The starting design was a 93-residue helical minibinder against a phosphoesterase from Bacillota, and it sat with its third and fourth helices laid across a surface made largely of target loops. All the structures and outcomes here came from a structure prediction model, and none has been tested experimentally.

Target sequence: MKVLVISDSHGAVFESHINEIKTHGDYDILIHCGDKYNDAQKFADKLNINTVYQVPGNCDYNVIEKGIIFKEIMGRNVLITHGHIHNVKYNLDALKKFAEENNADVVLFGHTHDQLTEYMDKTLFFNPGSTIFPRKGNGSYGILEFTDNDIKCSVMTLEN

Starting design: GFLRRRLAKAIIKKAQSIIDDIEKSGGKIDYDALKKLAKAIKDMLDKVDFEEDDADNIFAKAMAIEVFVKNGETDADTAITILESLQEALENA

Helix 3 ran from the target's basic K89 and R135, over its H10 and F133, to its C-terminal N160. The binder's next loop met target F14, E15 and S16, and helix 4 came back past F14 toward target K36 and Y61. Mutations were tried one at a time on the best design so far, the incumbent, and judged against it.

The first design carried N71→Q at the end of helix 3, where the asparagine hydrogen-bonded to target S16. Computed binding hardly moved, and the starting design stayed. The glutamine reached the target's E159 backbone and N160 but let go of S16, probably a roughly even trade.

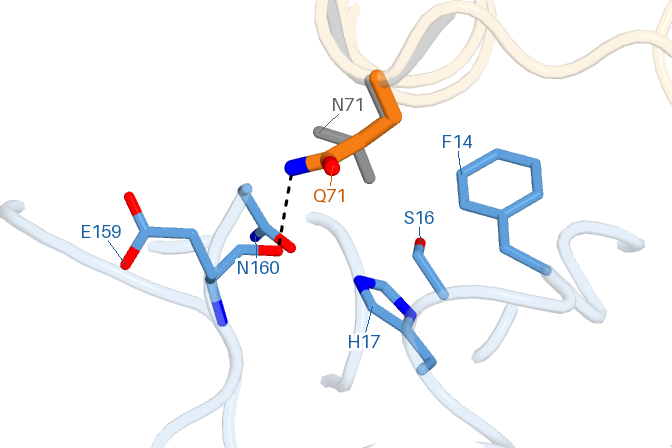
N71→Q near target S16, E159 and N160, with the old side chain in gray, the new one in orange and target residues in blue. Here and below, any dashes link polar atoms that lie close in one sampled model; some don't hold up in repeat predictions, and the text doesn't count them.

F59→E replaced a helix 3 phenylalanine that rested against target F133. This design scored above the incumbent and took its place. The glutamate still lay against F133, so the contacts did not explain the gain. Possibly a large hydrophobic ring was a poor match for this spot.

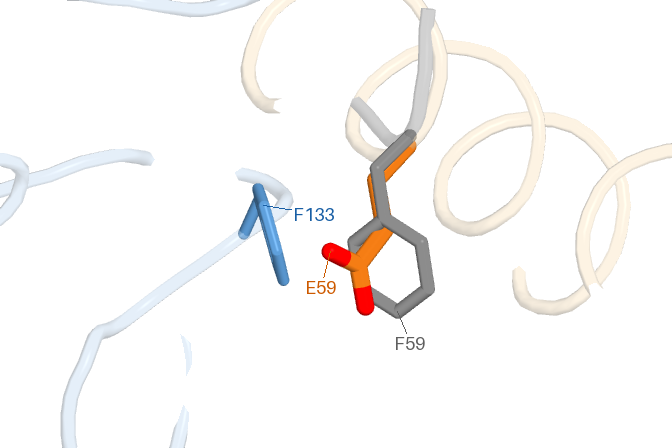
F59→E beside target F133.

Near the end of helix 4, N92→H changed a residue that leaned on target Y61. The mutation was predicted to be harmless but no help, and was not kept. Histidine leaned on the same tyrosine, its ring apparently adding little.

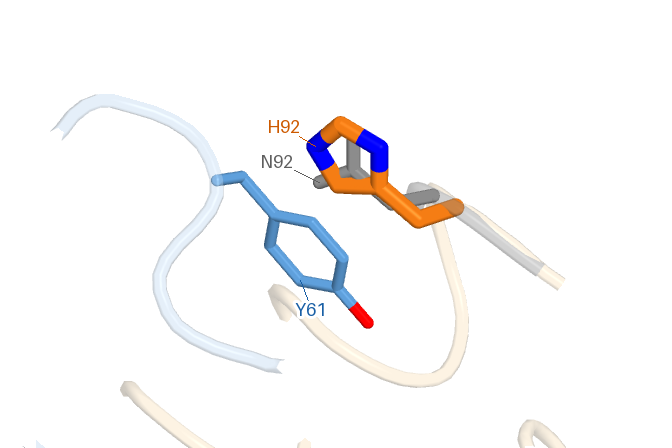
N92→H next to target Y61.

D56→E lengthened a helix 3 acid that formed salt bridges with target K89 and R135. The design scored level with the incumbent, which stayed. Glutamate kept those partners, suggesting that their flexible side chains could adjust to an extra methylene. Binder D75 also paired with target K46, to no net benefit.

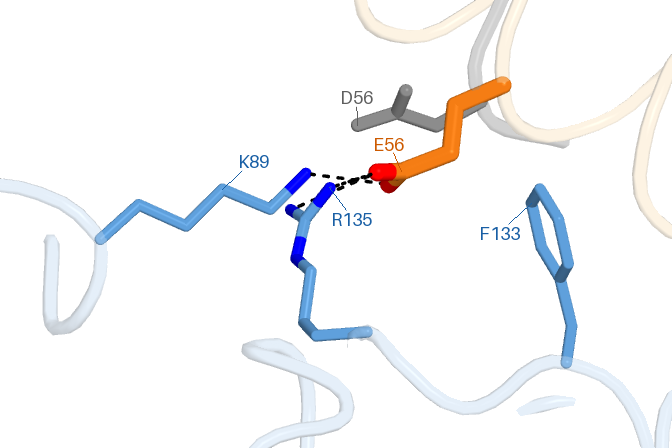
D56→E with target K89, F133 and R135.

In helix 4, E88→Y replaced a glutamate that made a salt bridge to target K36 and lay against target Y61. Computed binding went down sharply. The tyrosine still touched Y61, but a neutral ring cannot form a salt bridge, and losing the pairing with K36 was the likely cost.

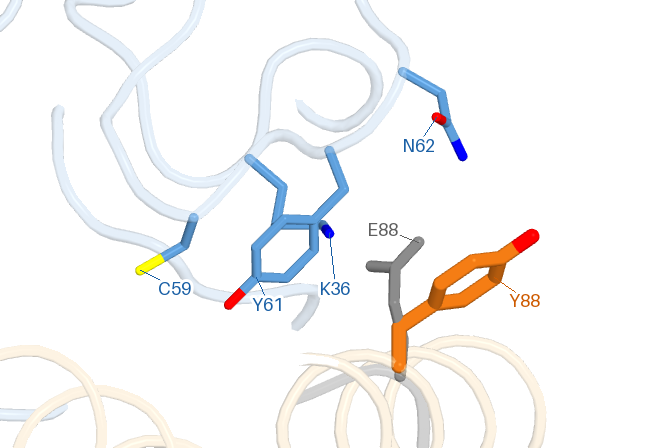
E88→Y near target K36, C59 and Y61.

D75→N took the charge off a binder loop residue that only grazed target K46. By the model, the design was about as likely to bind as before, so the aspartate remained. Asparagine grazed K46 too, and such a marginal contact presumably contributed little either way.

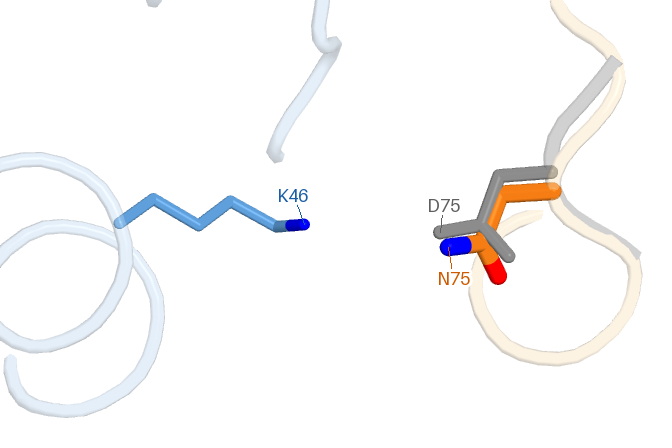
D75→N beside target K46.

Next came A60→Y, at a helix 3 alanine that sat against target H10 and F133. It was predicted to be very harmful. The tyrosine added contact with target H113, but its binder neighbours suffered: D56 lost its salt bridge to target R135, E59 came off F133, and K61 no longer nestled against H10. The ring probably propped the helix away from the surface.

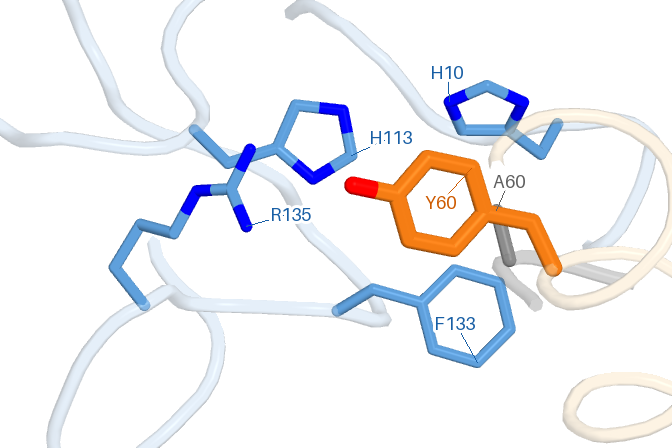
A60→Y among target H10, H113, F133 and R135.

F68→Y added a hydroxyl to a helix 3 ring that lay on target F14. Computed binding was essentially unchanged, and the incumbent stood. Tyrosine kept the F14 contact, as one might expect from a ring of the same size.

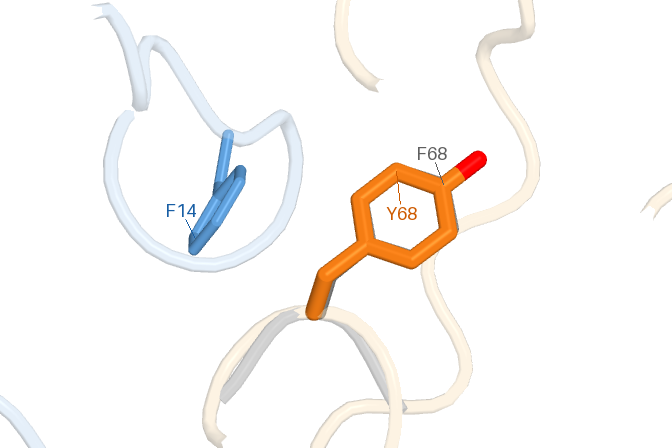
F68→Y against target F14.

A60→S returned to the binder alanine facing target H10 and F133. This mutation was expected neither to help nor to hurt, and was not carried forward. Serine stayed against H10, though not F133. Set beside the tyrosine result, this suggested that small size mattered more here than hydrophobicity.

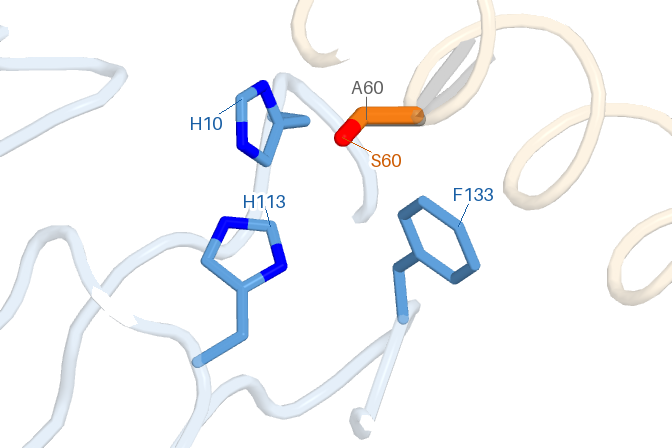
A60→S with target H10, H113 and F133.

I82→A shortened a helix 4 isoleucine that rested on target G11, A12 and F14. The design scored below the incumbent. Alanine made no lasting contact with the target, so the likely cause was lost hydrophobic packing against that loop.

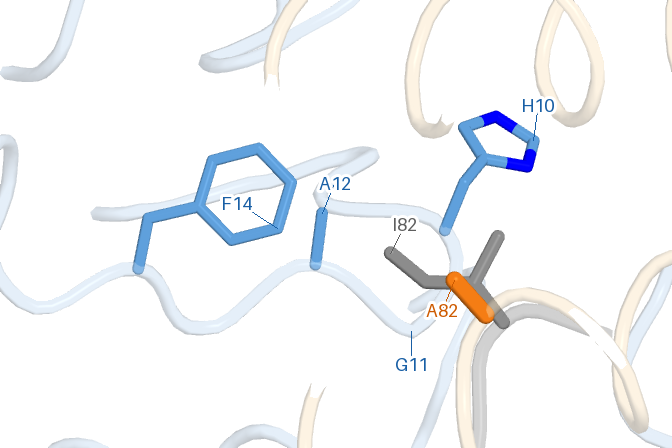
I82→A facing target G11, A12 and F14.

In helix 3, N57→E replaced an asparagine that touched target C59 and hydrogen-bonded to target Y61. By the model, this design was far less likely to bind. The glutamate kept the C59 contact and hydrogen-bonded to target H10 instead of Y61, but its carboxylate ended up close to target D35. Repulsion between the acids probably outweighed the new bond.

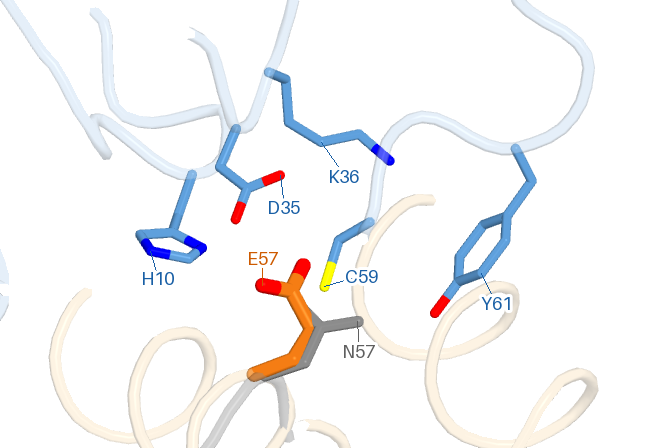
N57→E among target H10, D35, C59 and Y61.

F68→W put tryptophan in place of the binder phenylalanine on target F14. Computed binding went down. The tryptophan still lay on F14, so the contacts alone gave no reason. The larger indole may have fitted less comfortably than the single ring of phenylalanine or tyrosine.

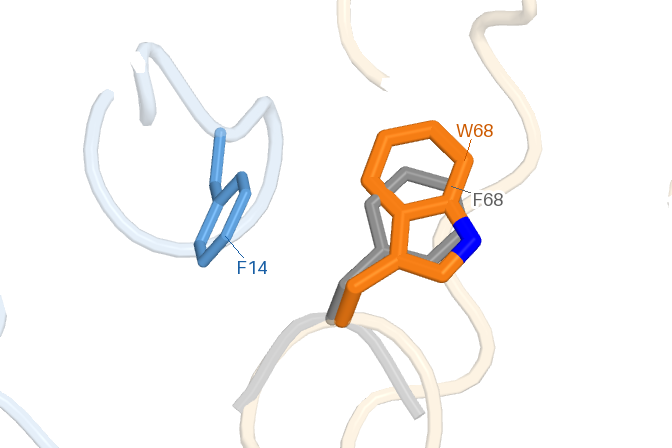
F68→W against target F14.

D53→Y swapped out a helix 3 aspartate that formed a salt bridge with target K89. The mutation was expected to hurt badly. Tyrosine settled against target K89 and H111, but the charge pairing was gone, and farther off binder E73 lost its hydrogen bond to the backbone of target E15. As at binder position 88, aromatic packing seemed a poor substitute for a salt bridge.

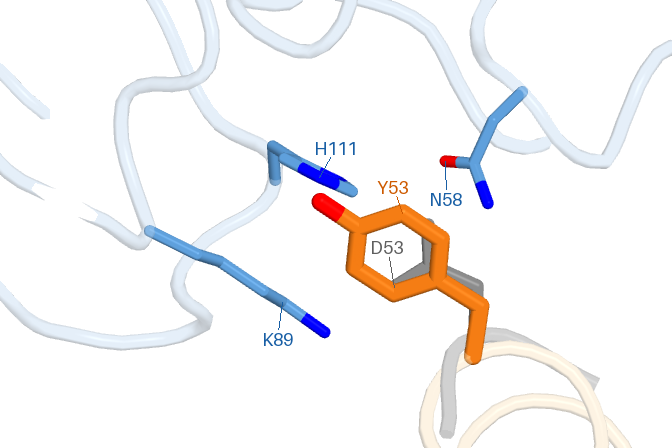
D53→Y near target N58, K89 and H111.

A64→L enlarged a helix 3 alanine that lightly brushed target H10, A12, F14 and I132. The design scored far below the incumbent. The model could not place the binder reliably, leaving no new contacts to interpret. Most likely the alanine faced an enclosed space too small for leucine, since light contact on several sides need not mean there is room to fill.

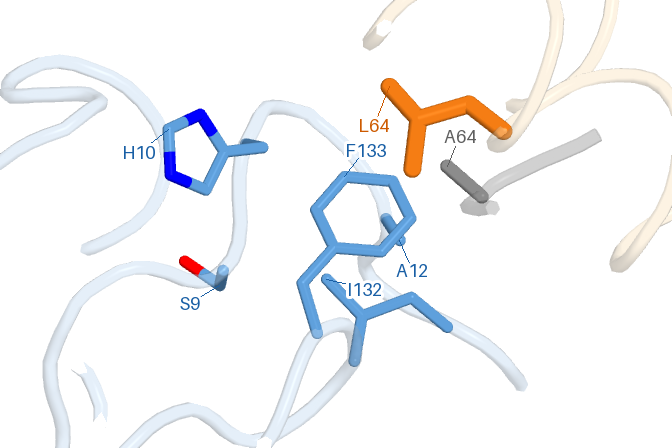
A64→L with target H10, A12, I132 and F133.

N71→H revisited the binder asparagine that hydrogen-bonded to target S16. Computed binding went up, making F59→E/N71→H the incumbent. Histidine kept a hydrogen bond to S16 and pressed against it, while also bonding to the backbone of target E159 and touching N160. Binder E73 gained a bond to the S16 backbone, but it had done that with glutamine too. The likelier advantage was that histidine reached the target's C-terminus without giving up S16.

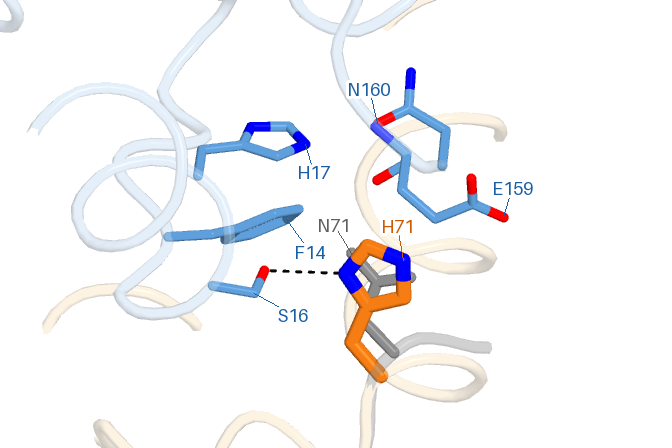
N71→H near target S16, E159 and N160.

A89→D put an acid at a helix 4 position that only skimmed target Y61. It was predicted to be helpful and joined the incumbent. The aspartate hydrogen-bonded to Y61, while binder N57 lost its own bond to that tyrosine. A carboxylate may simply have been the better partner for the phenolic hydroxyl.

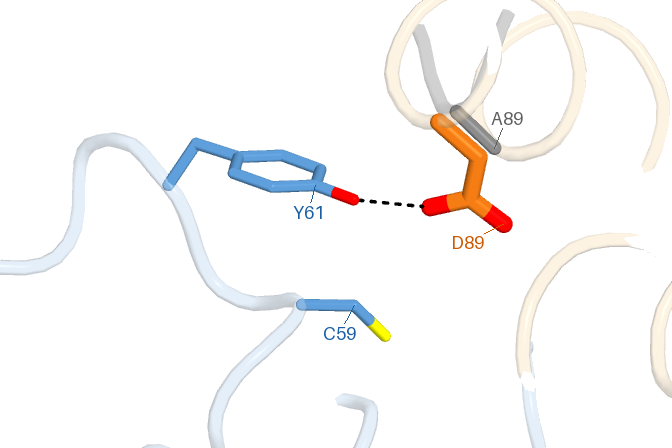
A89→D beside target C59 and Y61.

E73→A trimmed the binder loop glutamate that lay on target F14 and hydrogen-bonded to the backbone of E15 and S16, as well as to the S16 side chain. The model rated this design less likely to bind. Alanine had no persistent contact with the target, and binder H71 no longer pressed against S16. Binder T81 picked up a contact with target G11, apparently too little to make up for the lost hydrogen bonds.

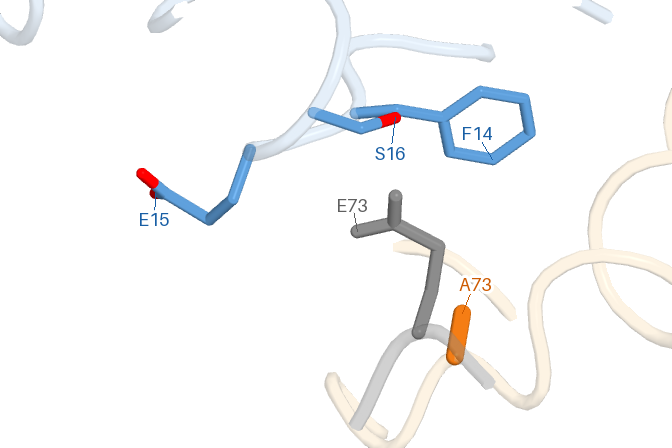
E73→A with target F14, E15 and S16.

E59→G removed the side chain introduced earlier in helix 3, which rested on target F133. Computed binding stayed about the same, so the glutamate was retained. Glycine scarcely reached F133, while binder M63 gained contact with target I132. This suggested that the earlier gain owed more to removing phenylalanine than to adding a charge.

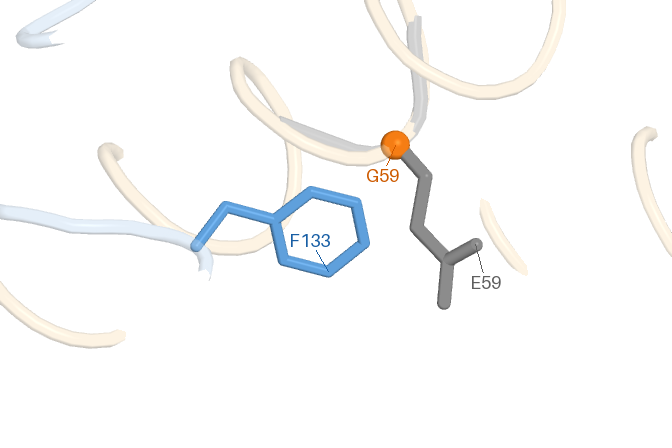
E59→G beside target F133.

The best design overall was F59→E/N71→H/A89→D. It scored far above the starting design, and its interface was predicted with confidence.

Final design: GFLRRRLAKAIIKKAQSIIDDIEKSGGKIDYDALKKLAKAIKDMLDKVDFEEDDADNIEAKAMAIEVFVKHGETDADTAITILESLQEDLENA

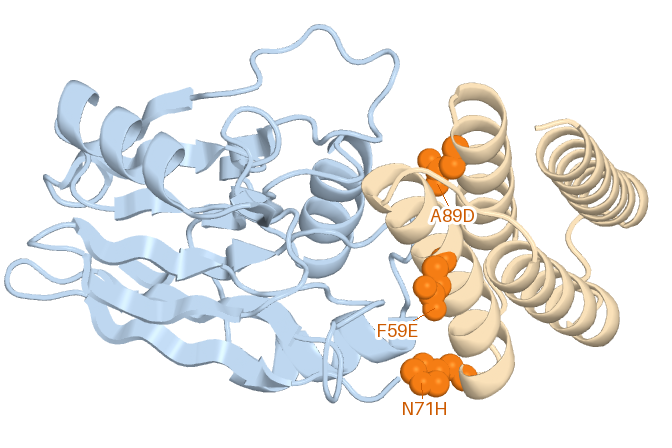
The whole final complex, with the target in pale blue, the binder in pale orange and the side chains from F59→E/N71→H/A89→D as orange spheres.

For this target, the predictions favored a close-fitting centre with acids and hydrogen-bonding groups around it. In the centre, binder positions 60 and 64 did best small: alanine or serine at 60, alanine at 64. Around target F14, the preference was for a substantial hydrophobic side chain such as isoleucine at binder position 82, and phenylalanine or tyrosine at 68.

Toward the edges, the predictions favored acids at binder positions 53 and 88, facing target K89 and K36, and accepted either aspartate or glutamate at 56. They also favored binder E73 reaching the backbone of target E15 and S16, binder H71 linking S16 to the target's C-terminus, and binder D89 bonding to target Y61. Binder positions 75 and 92 tolerated the swaps tried, and 59 seemed to need little beyond losing its phenylalanine.

What the predictions argued against was bulk at binder positions 60 and 64, tryptophan at 68, cutting 73 or 82 back to alanine, trading the salt bridges at 53 or 88 for aromatic contact, and putting glutamate at 57, where a neutral asparagine better suited the neighbourhood of target D35.